# Mutating an antibody Fv against a DUF2442 protein

The target is a bacterial DUF2442 domain-containing protein.

Target sequence: MESVIQVLPKDNYKLELWFDTGEHRLFDMSPYLNKGVFIKLKDRALFDQAYVGLGTVCWPGELDVAPETLYDRSTALG

Starting Fv, numbered sequentially along each chain: VH: QVQLKESGPGLVAPSQSLSITCTVSGLSPTLYVDNWVRQPPGKGLEWLGMIFLDGVEIYNSTLKSRLSISKDNSKSQIFLKMNSLQTIDDARYYCVRLRMKLRAFDYWGQGTLVTVSA VL: QAVVTQESALTTSPGETVTLTCRSSTGAVAGLDNANWVQEKPDHLFTGLIGAASNRVPGVPARFSGSLIGDKAALTITGAQTEDEAIYFCALSINNLWVFGGGTKLTVL

Every structure and binding outcome here comes from computation, not from experiment.

## The heavy-chain loops and the neighbouring CDR-L1

The heavy p.Leu31Ile mutant looks, in the prediction, like a far worse binder than the parent sequence. Leu31, in CDR-H1, rests against Thr21 in a target loop, whereas the isoleucine version has no reliable placement on the target. The two side chains match in size and are both hydrophobic, so the likely problem is shape: isoleucine branches right next to the backbone.

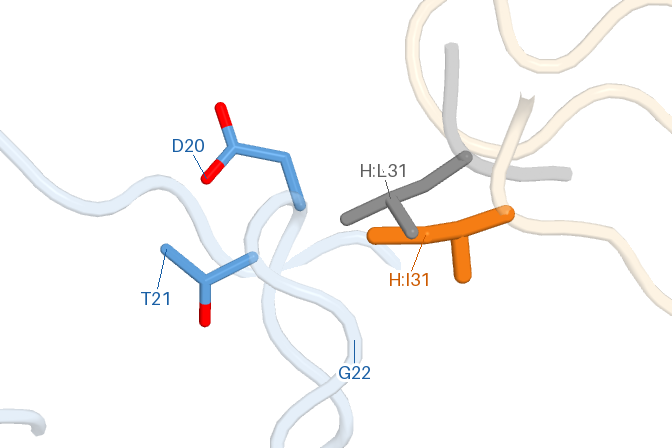
Heavy p.Leu31Ile beside target Asp20, Thr21 and Gly22, with the old side chain gray, the new one orange and target residues blue. Throughout, dashed lines are the polar contacts of just the one model drawn; a bond that most other predictions lack is treated as absent in the text.

Heavy p.Phe52Lys is expected to weaken the complex greatly. In the parent sequence, this CDR-H2 ring lies against Gln6 and Trp18 on the target's strands. The mutant cannot be positioned with confidence, plausibly because a flexible, charged chain is a poor substitute for a flat nonpolar face.

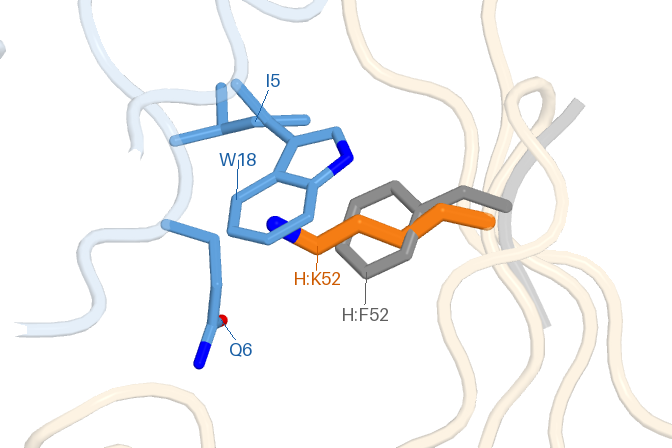
Heavy p.Phe52Lys, laid onto the parent's pose, with target Ile5, Gln6 and Trp18.

If heavy p.Lys101Met is introduced, predicted binding falls sharply. Lys101 in CDR-H3 leans on target Asp20 and forms a salt bridge with it. Methionine offers similar reach without the charge, and no dependable complex emerges, which suggests that the ion pair matters.

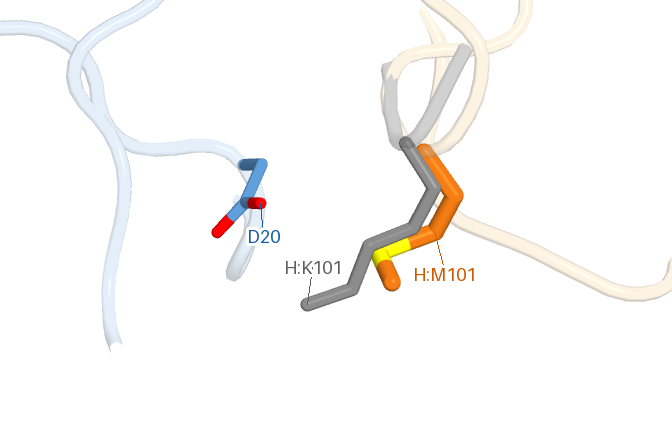
Heavy p.Lys101Met, laid onto the parent's pose, with target Asp20.

Next is light p.Gly31Met, and computed affinity is much worse. Gly31 in CDR-L1 only grazes target Tyr51 and Val52. That might look like space to fill, but methionine leaves the binding mode uncertain. There may be little room, or the loop may need glycine's backbone freedom.

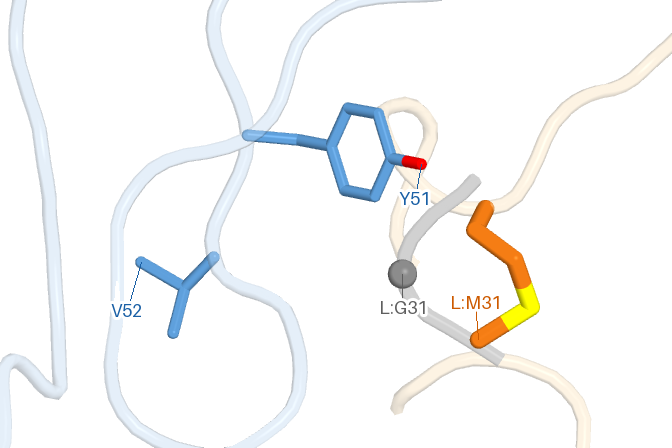
Light p.Gly31Met beside target Tyr51 and Val52.

With heavy p.Phe52Thr, the modelled Fv may well bind far less avidly. Threonine is small and partly polar, so it probably cannot span target Gln6 and Trp18 as the ring does. Its own contacts are too uncertain to read.

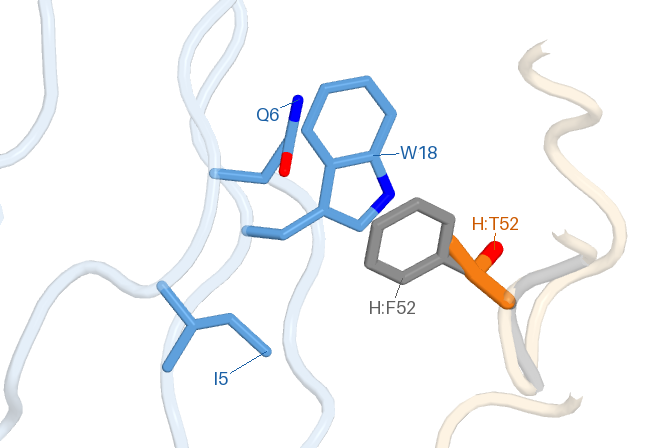
Heavy p.Phe52Thr, laid onto the parent's pose, with target Ile5, Gln6 and Trp18.

The light p.Ala30Met mutant is predicted to be a much poorer binder than the parent sequence. The methyl group of Ala30, in CDR-L1, sits against target Tyr51, while methionine gives no convincing bound arrangement. A longer side chain probably crowds a spot that alanine already fills.

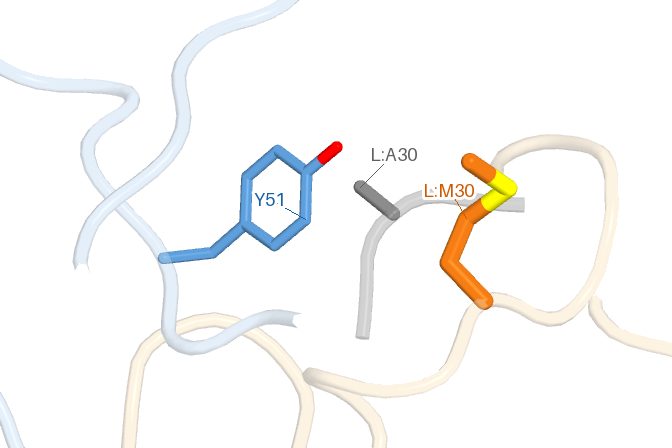
Light p.Ala30Met, laid onto the parent's pose, with target Tyr51.

Heavy p.Phe52Leu is expected to weaken the complex, though less severely than lysine or threonine. Leucine still touches target Trp18 but gives up Gln6. Heavy Met50 also loses target Gln6, and heavy Met100 loses target Gly22, while heavy Asp54 gains a hydrogen bond to Trp18. An aliphatic side chain seems to do only part of the ring's job.

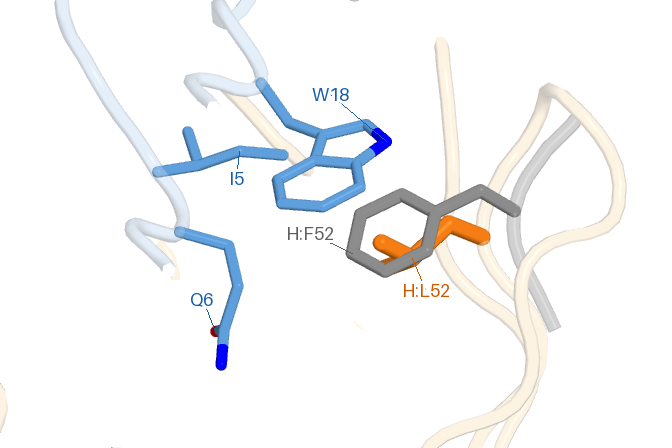
Heavy p.Phe52Leu beside target Ile5, Gln6 and Trp18.

If light p.Gly31Tyr goes in, binding is predicted to weaken drastically. Where glycine brushes target Tyr51 and Val52, a tyrosine could in principle pack ring against ring. No trustworthy pose appears, however, which again fits a position intolerant of bulk.

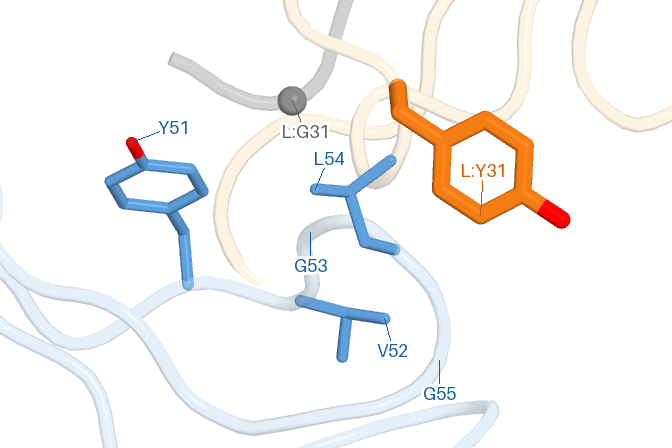
Light p.Gly31Tyr, laid onto the parent's pose, with target Tyr51 through Gly55.

For heavy p.Phe52Val, computed affinity drops steeply. The ring's packing against target Gln6 and Trp18 gives way to an ill-defined interface. Valine is nonpolar but short, so hydrophobicity alone appears insufficient here.

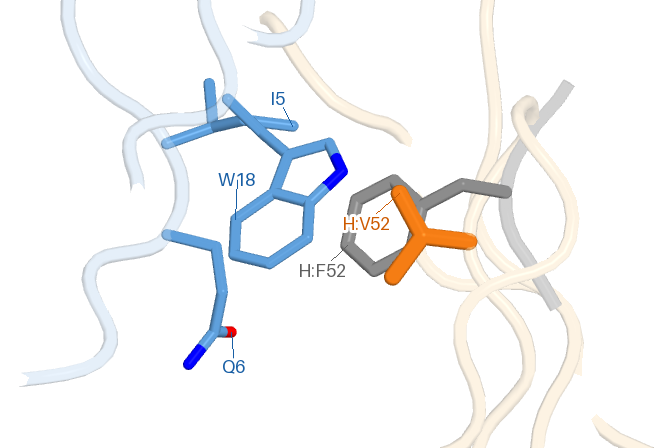
Heavy p.Phe52Val beside target Ile5, Gln6 and Trp18.

With light p.Gly31Lys, the Fv is expected to bind far less avidly. Lysine yields no credible arrangement next to target Tyr51 and Val52. Aliphatic, aromatic and charged replacements all fare badly, pointing to size or backbone geometry as the shared cause.

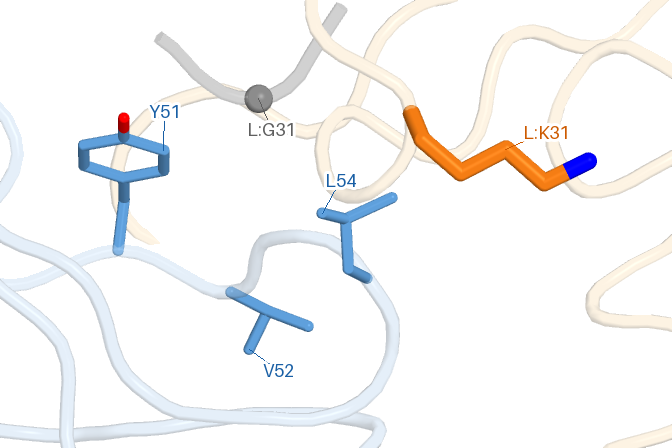
Light p.Gly31Lys, laid onto the parent's pose, with target Tyr51, Val52 and Leu54.

## Around target Ile5, Trp18 and His24

The heavy p.Val33Leu mutant looks like neither a better nor a worse binder than the parent sequence in the prediction. Val33 in CDR-H1 hardly reaches target Ile5, and the longer leucine packs against it properly. Meanwhile, heavy Met50 loses contact with target Gln6. The gain and loss may cancel, and the mutation is not kept.

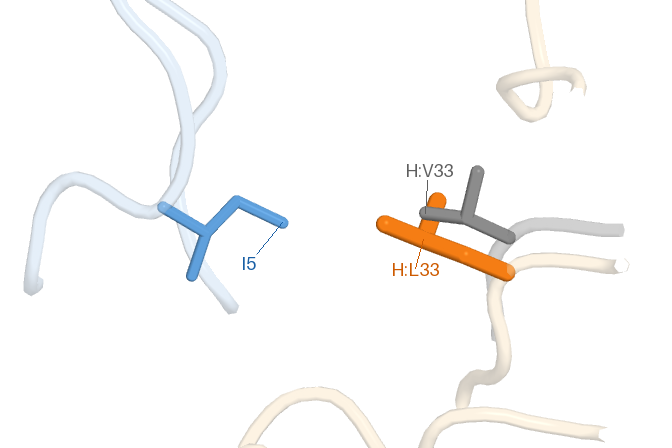
Heavy p.Val33Leu beside target Ile5.

Note that heavy p.Asp54Ala is expected to destabilize the complex severely. Asp54 in CDR-H2 lies against target His24 and hydrogen-bonds to it. Alanine's side chain cannot make that bond, which may be why the mutant has no well-defined position on the target.

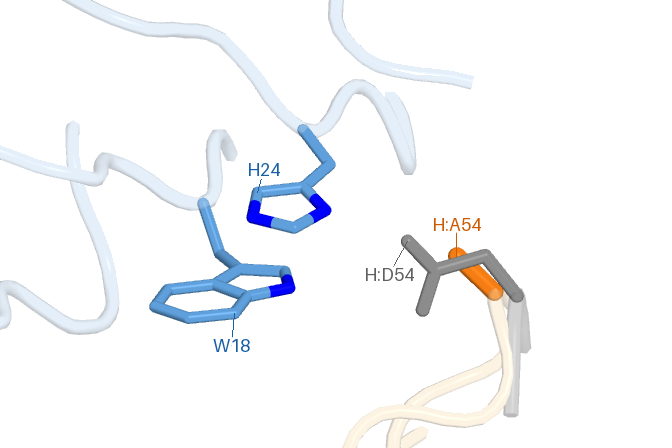
Heavy p.Asp54Ala, laid onto the parent's pose, with target Trp18 and His24.

If heavy p.Val56Leu is introduced, modelled binding becomes much weaker. Val56, also in CDR-H2, sits against target Trp18, but the leucine mutant cannot be placed reliably. Either the extra length or the loss of beta branching could spoil the fit.

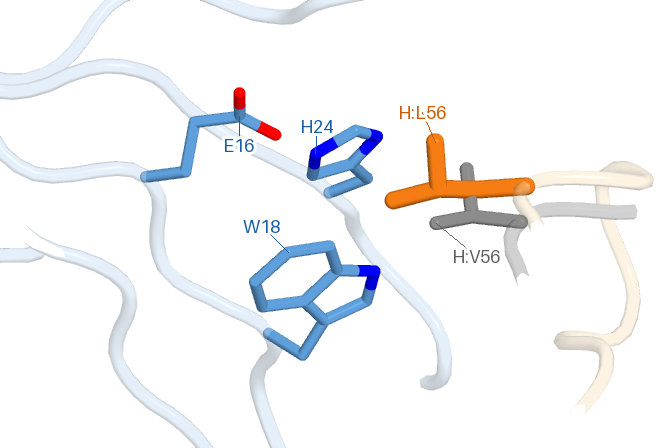
Heavy p.Val56Leu beside target Glu16, Trp18 and His24.

Next is heavy p.Met100Arg, and predicted affinity is far lower. Met100 in CDR-H3 nestles among target Ile5, Asp20 and Gly22. Arginine could conceivably pair with Asp20, yet no secure binding mode results. The site probably suits a slim, neutral chain better than a bulky charged one.

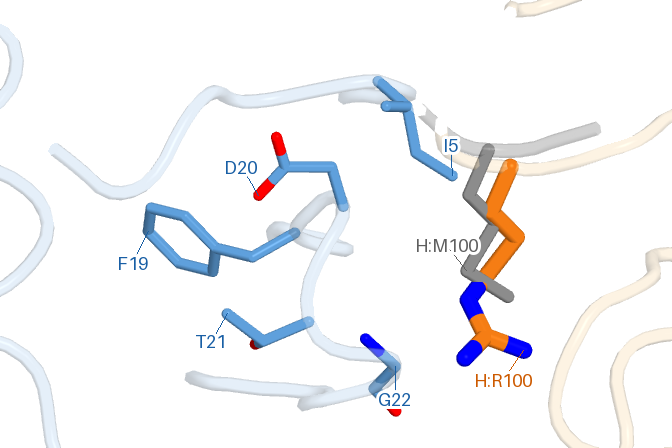
Heavy p.Met100Arg beside target Ile5 and Phe19 through Gly22.

With heavy p.Val56Thr, the Fv is predicted to bind more avidly, and this mutant becomes the parent sequence. Threonine rests against target Trp18 just as valine does, so that contact alone does not explain the gain. Unlike leucine, it keeps valine's compact, beta-branched shape, and its hydroxyl may suit the polar surroundings near target His24.

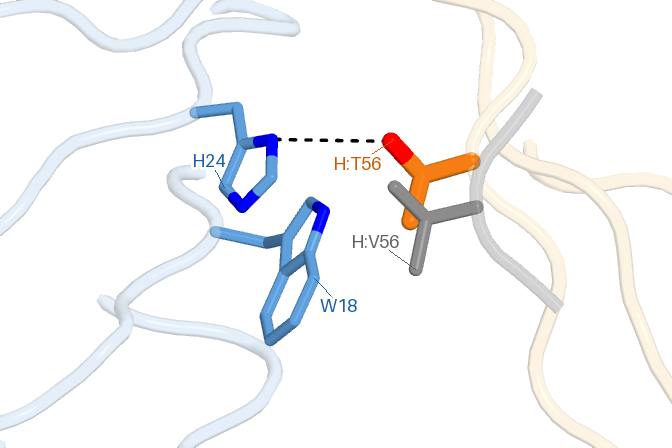
Heavy p.Val56Thr beside target Trp18 and His24.

## The edge of CDR-L1 and the CDR-H2 loop

The light p.Ala28Thr mutant looks, as modelled, like a far worse binder than the new parent sequence. Neither residue at this CDR-L1 position makes lasting contact with the target, so the contacts offer no explanation. An indirect effect on loop shape is possible, and Ala28 stays.

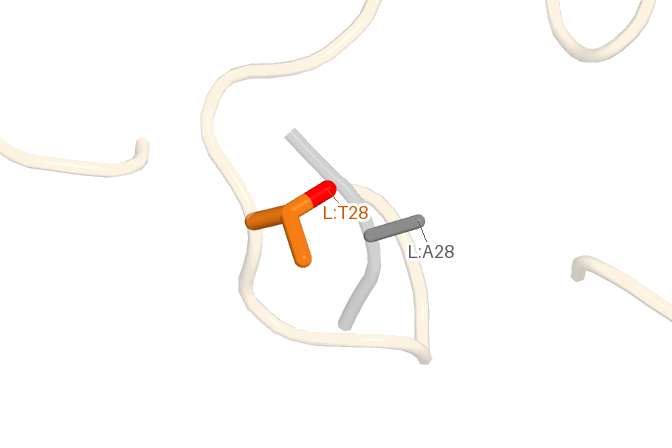
Light p.Ala28Thr, with no target residue close enough to be drawn.

Heavy p.Leu53Thr is expected to strengthen the complex, and it joins p.Val56Thr in the parent sequence. Leu53 in CDR-H2 only skims target Gly22, and threonine has no persistent target contact, so no new interaction at this position accounts for the gain. A smaller, more polar residue may sit more comfortably between heavy Phe52 and Asp54.

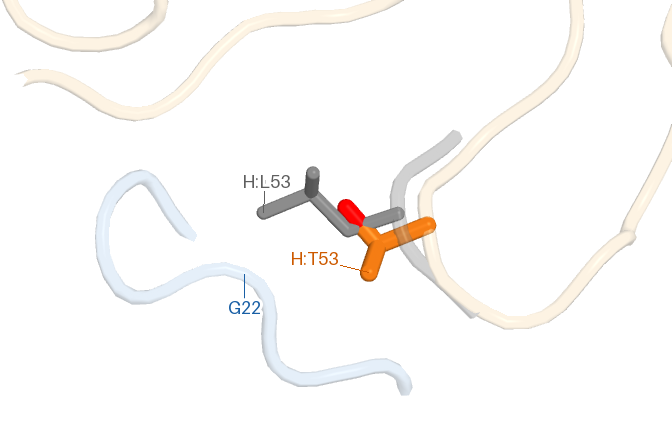
Heavy p.Leu53Thr beside target Gly22.

If heavy p.Phe52Ile is added, predicted binding weakens greatly, so Phe52 stays. Isoleucine still contacts target Gln6 and Trp18, but the surroundings shift. Heavy Thr53 gains a hydrogen bond to the target Gly22 backbone, heavy Asp54 gains one to target Trp18, and light Asp33 picks up packing against target Leu54. In exchange, heavy Thr56 stops packing against target His24, and light Asn96 loses its hydrogen bond to the target Val7 backbone. Added contacts need not mean a better interface, and the flat ring probably seats the Fv in a way that a branched chain cannot.

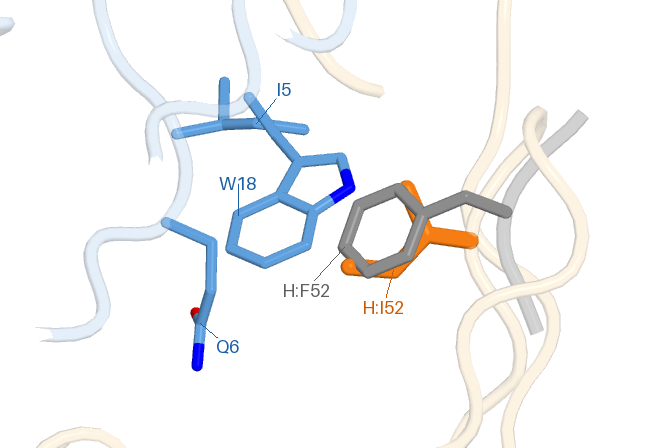
Heavy p.Phe52Ile beside target Ile5, Gln6 and Trp18.

## The interface as a whole

The best design carries heavy p.Leu53Thr/p.Val56Thr. It is predicted to bind far better than the starting Fv, and its interface is modelled with confidence.

Final sequence: VH: QVQLKESGPGLVAPSQSLSITCTVSGLSPTLYVDNWVRQPPGKGLEWLGMIFTDGTEIYNSTLKSRLSISKDNSKSQIFLKMNSLQTIDDARYYCVRLRMKLRAFDYWGQGTLVTVSA VL: QAVVTQESALTTSPGETVTLTCRSSTGAVAGLDNANWVQEKPDHLFTGLIGAASNRVPGVPARFSGSLIGDKAALTITGAQTEDEAIYFCALSINNLWVFGGGTKLTVL

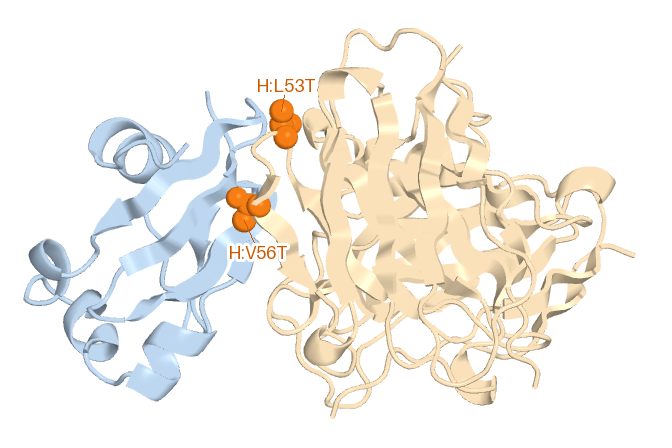
The whole final complex, with the target pale blue, the binder pale orange and the side chains of heavy p.Leu53Thr/p.Val56Thr as orange spheres.

On the target's Gln6, Trp18 and His24 surface, the predictions favor an aromatic ring with compact polar neighbours. Heavy Phe52 covers Gln6 and Trp18, supported by heavy Met50 and Ile58, and outperforms every replacement tried. Heavy Asp54 hydrogen-bonds to His24, as does heavy Thr56 in the final model. Threonine is also preferred to leucine at heavy position 53, despite making no steady contact.

Around target Ile5 and Asp20 through Gly22, they favor leucine at heavy 31, a neutral, flexible methionine at heavy 100 and a positive charge at heavy 101 facing Asp20. Heavy Arg103 adds packing against Ile5, though it is never varied.

Beside target Tyr51 and Val52, they favor small residues, light Ala30 and Gly31. Light Asp33, Asn34 and Asn96, also unvaried, hydrogen-bond to the target backbone: Asp33 at Leu54, Asn34 at Val52, and Asn96 at Val7 and Ala50.

The predictions argue against adding bulk at light 28, 30 or 31, giving up the heavy Phe52 ring, or removing the polar partners of target Asp20 and His24. Even conservative swaps call for care, since isoleucine at heavy 31 and leucine at heavy 56 both carry a large predicted cost.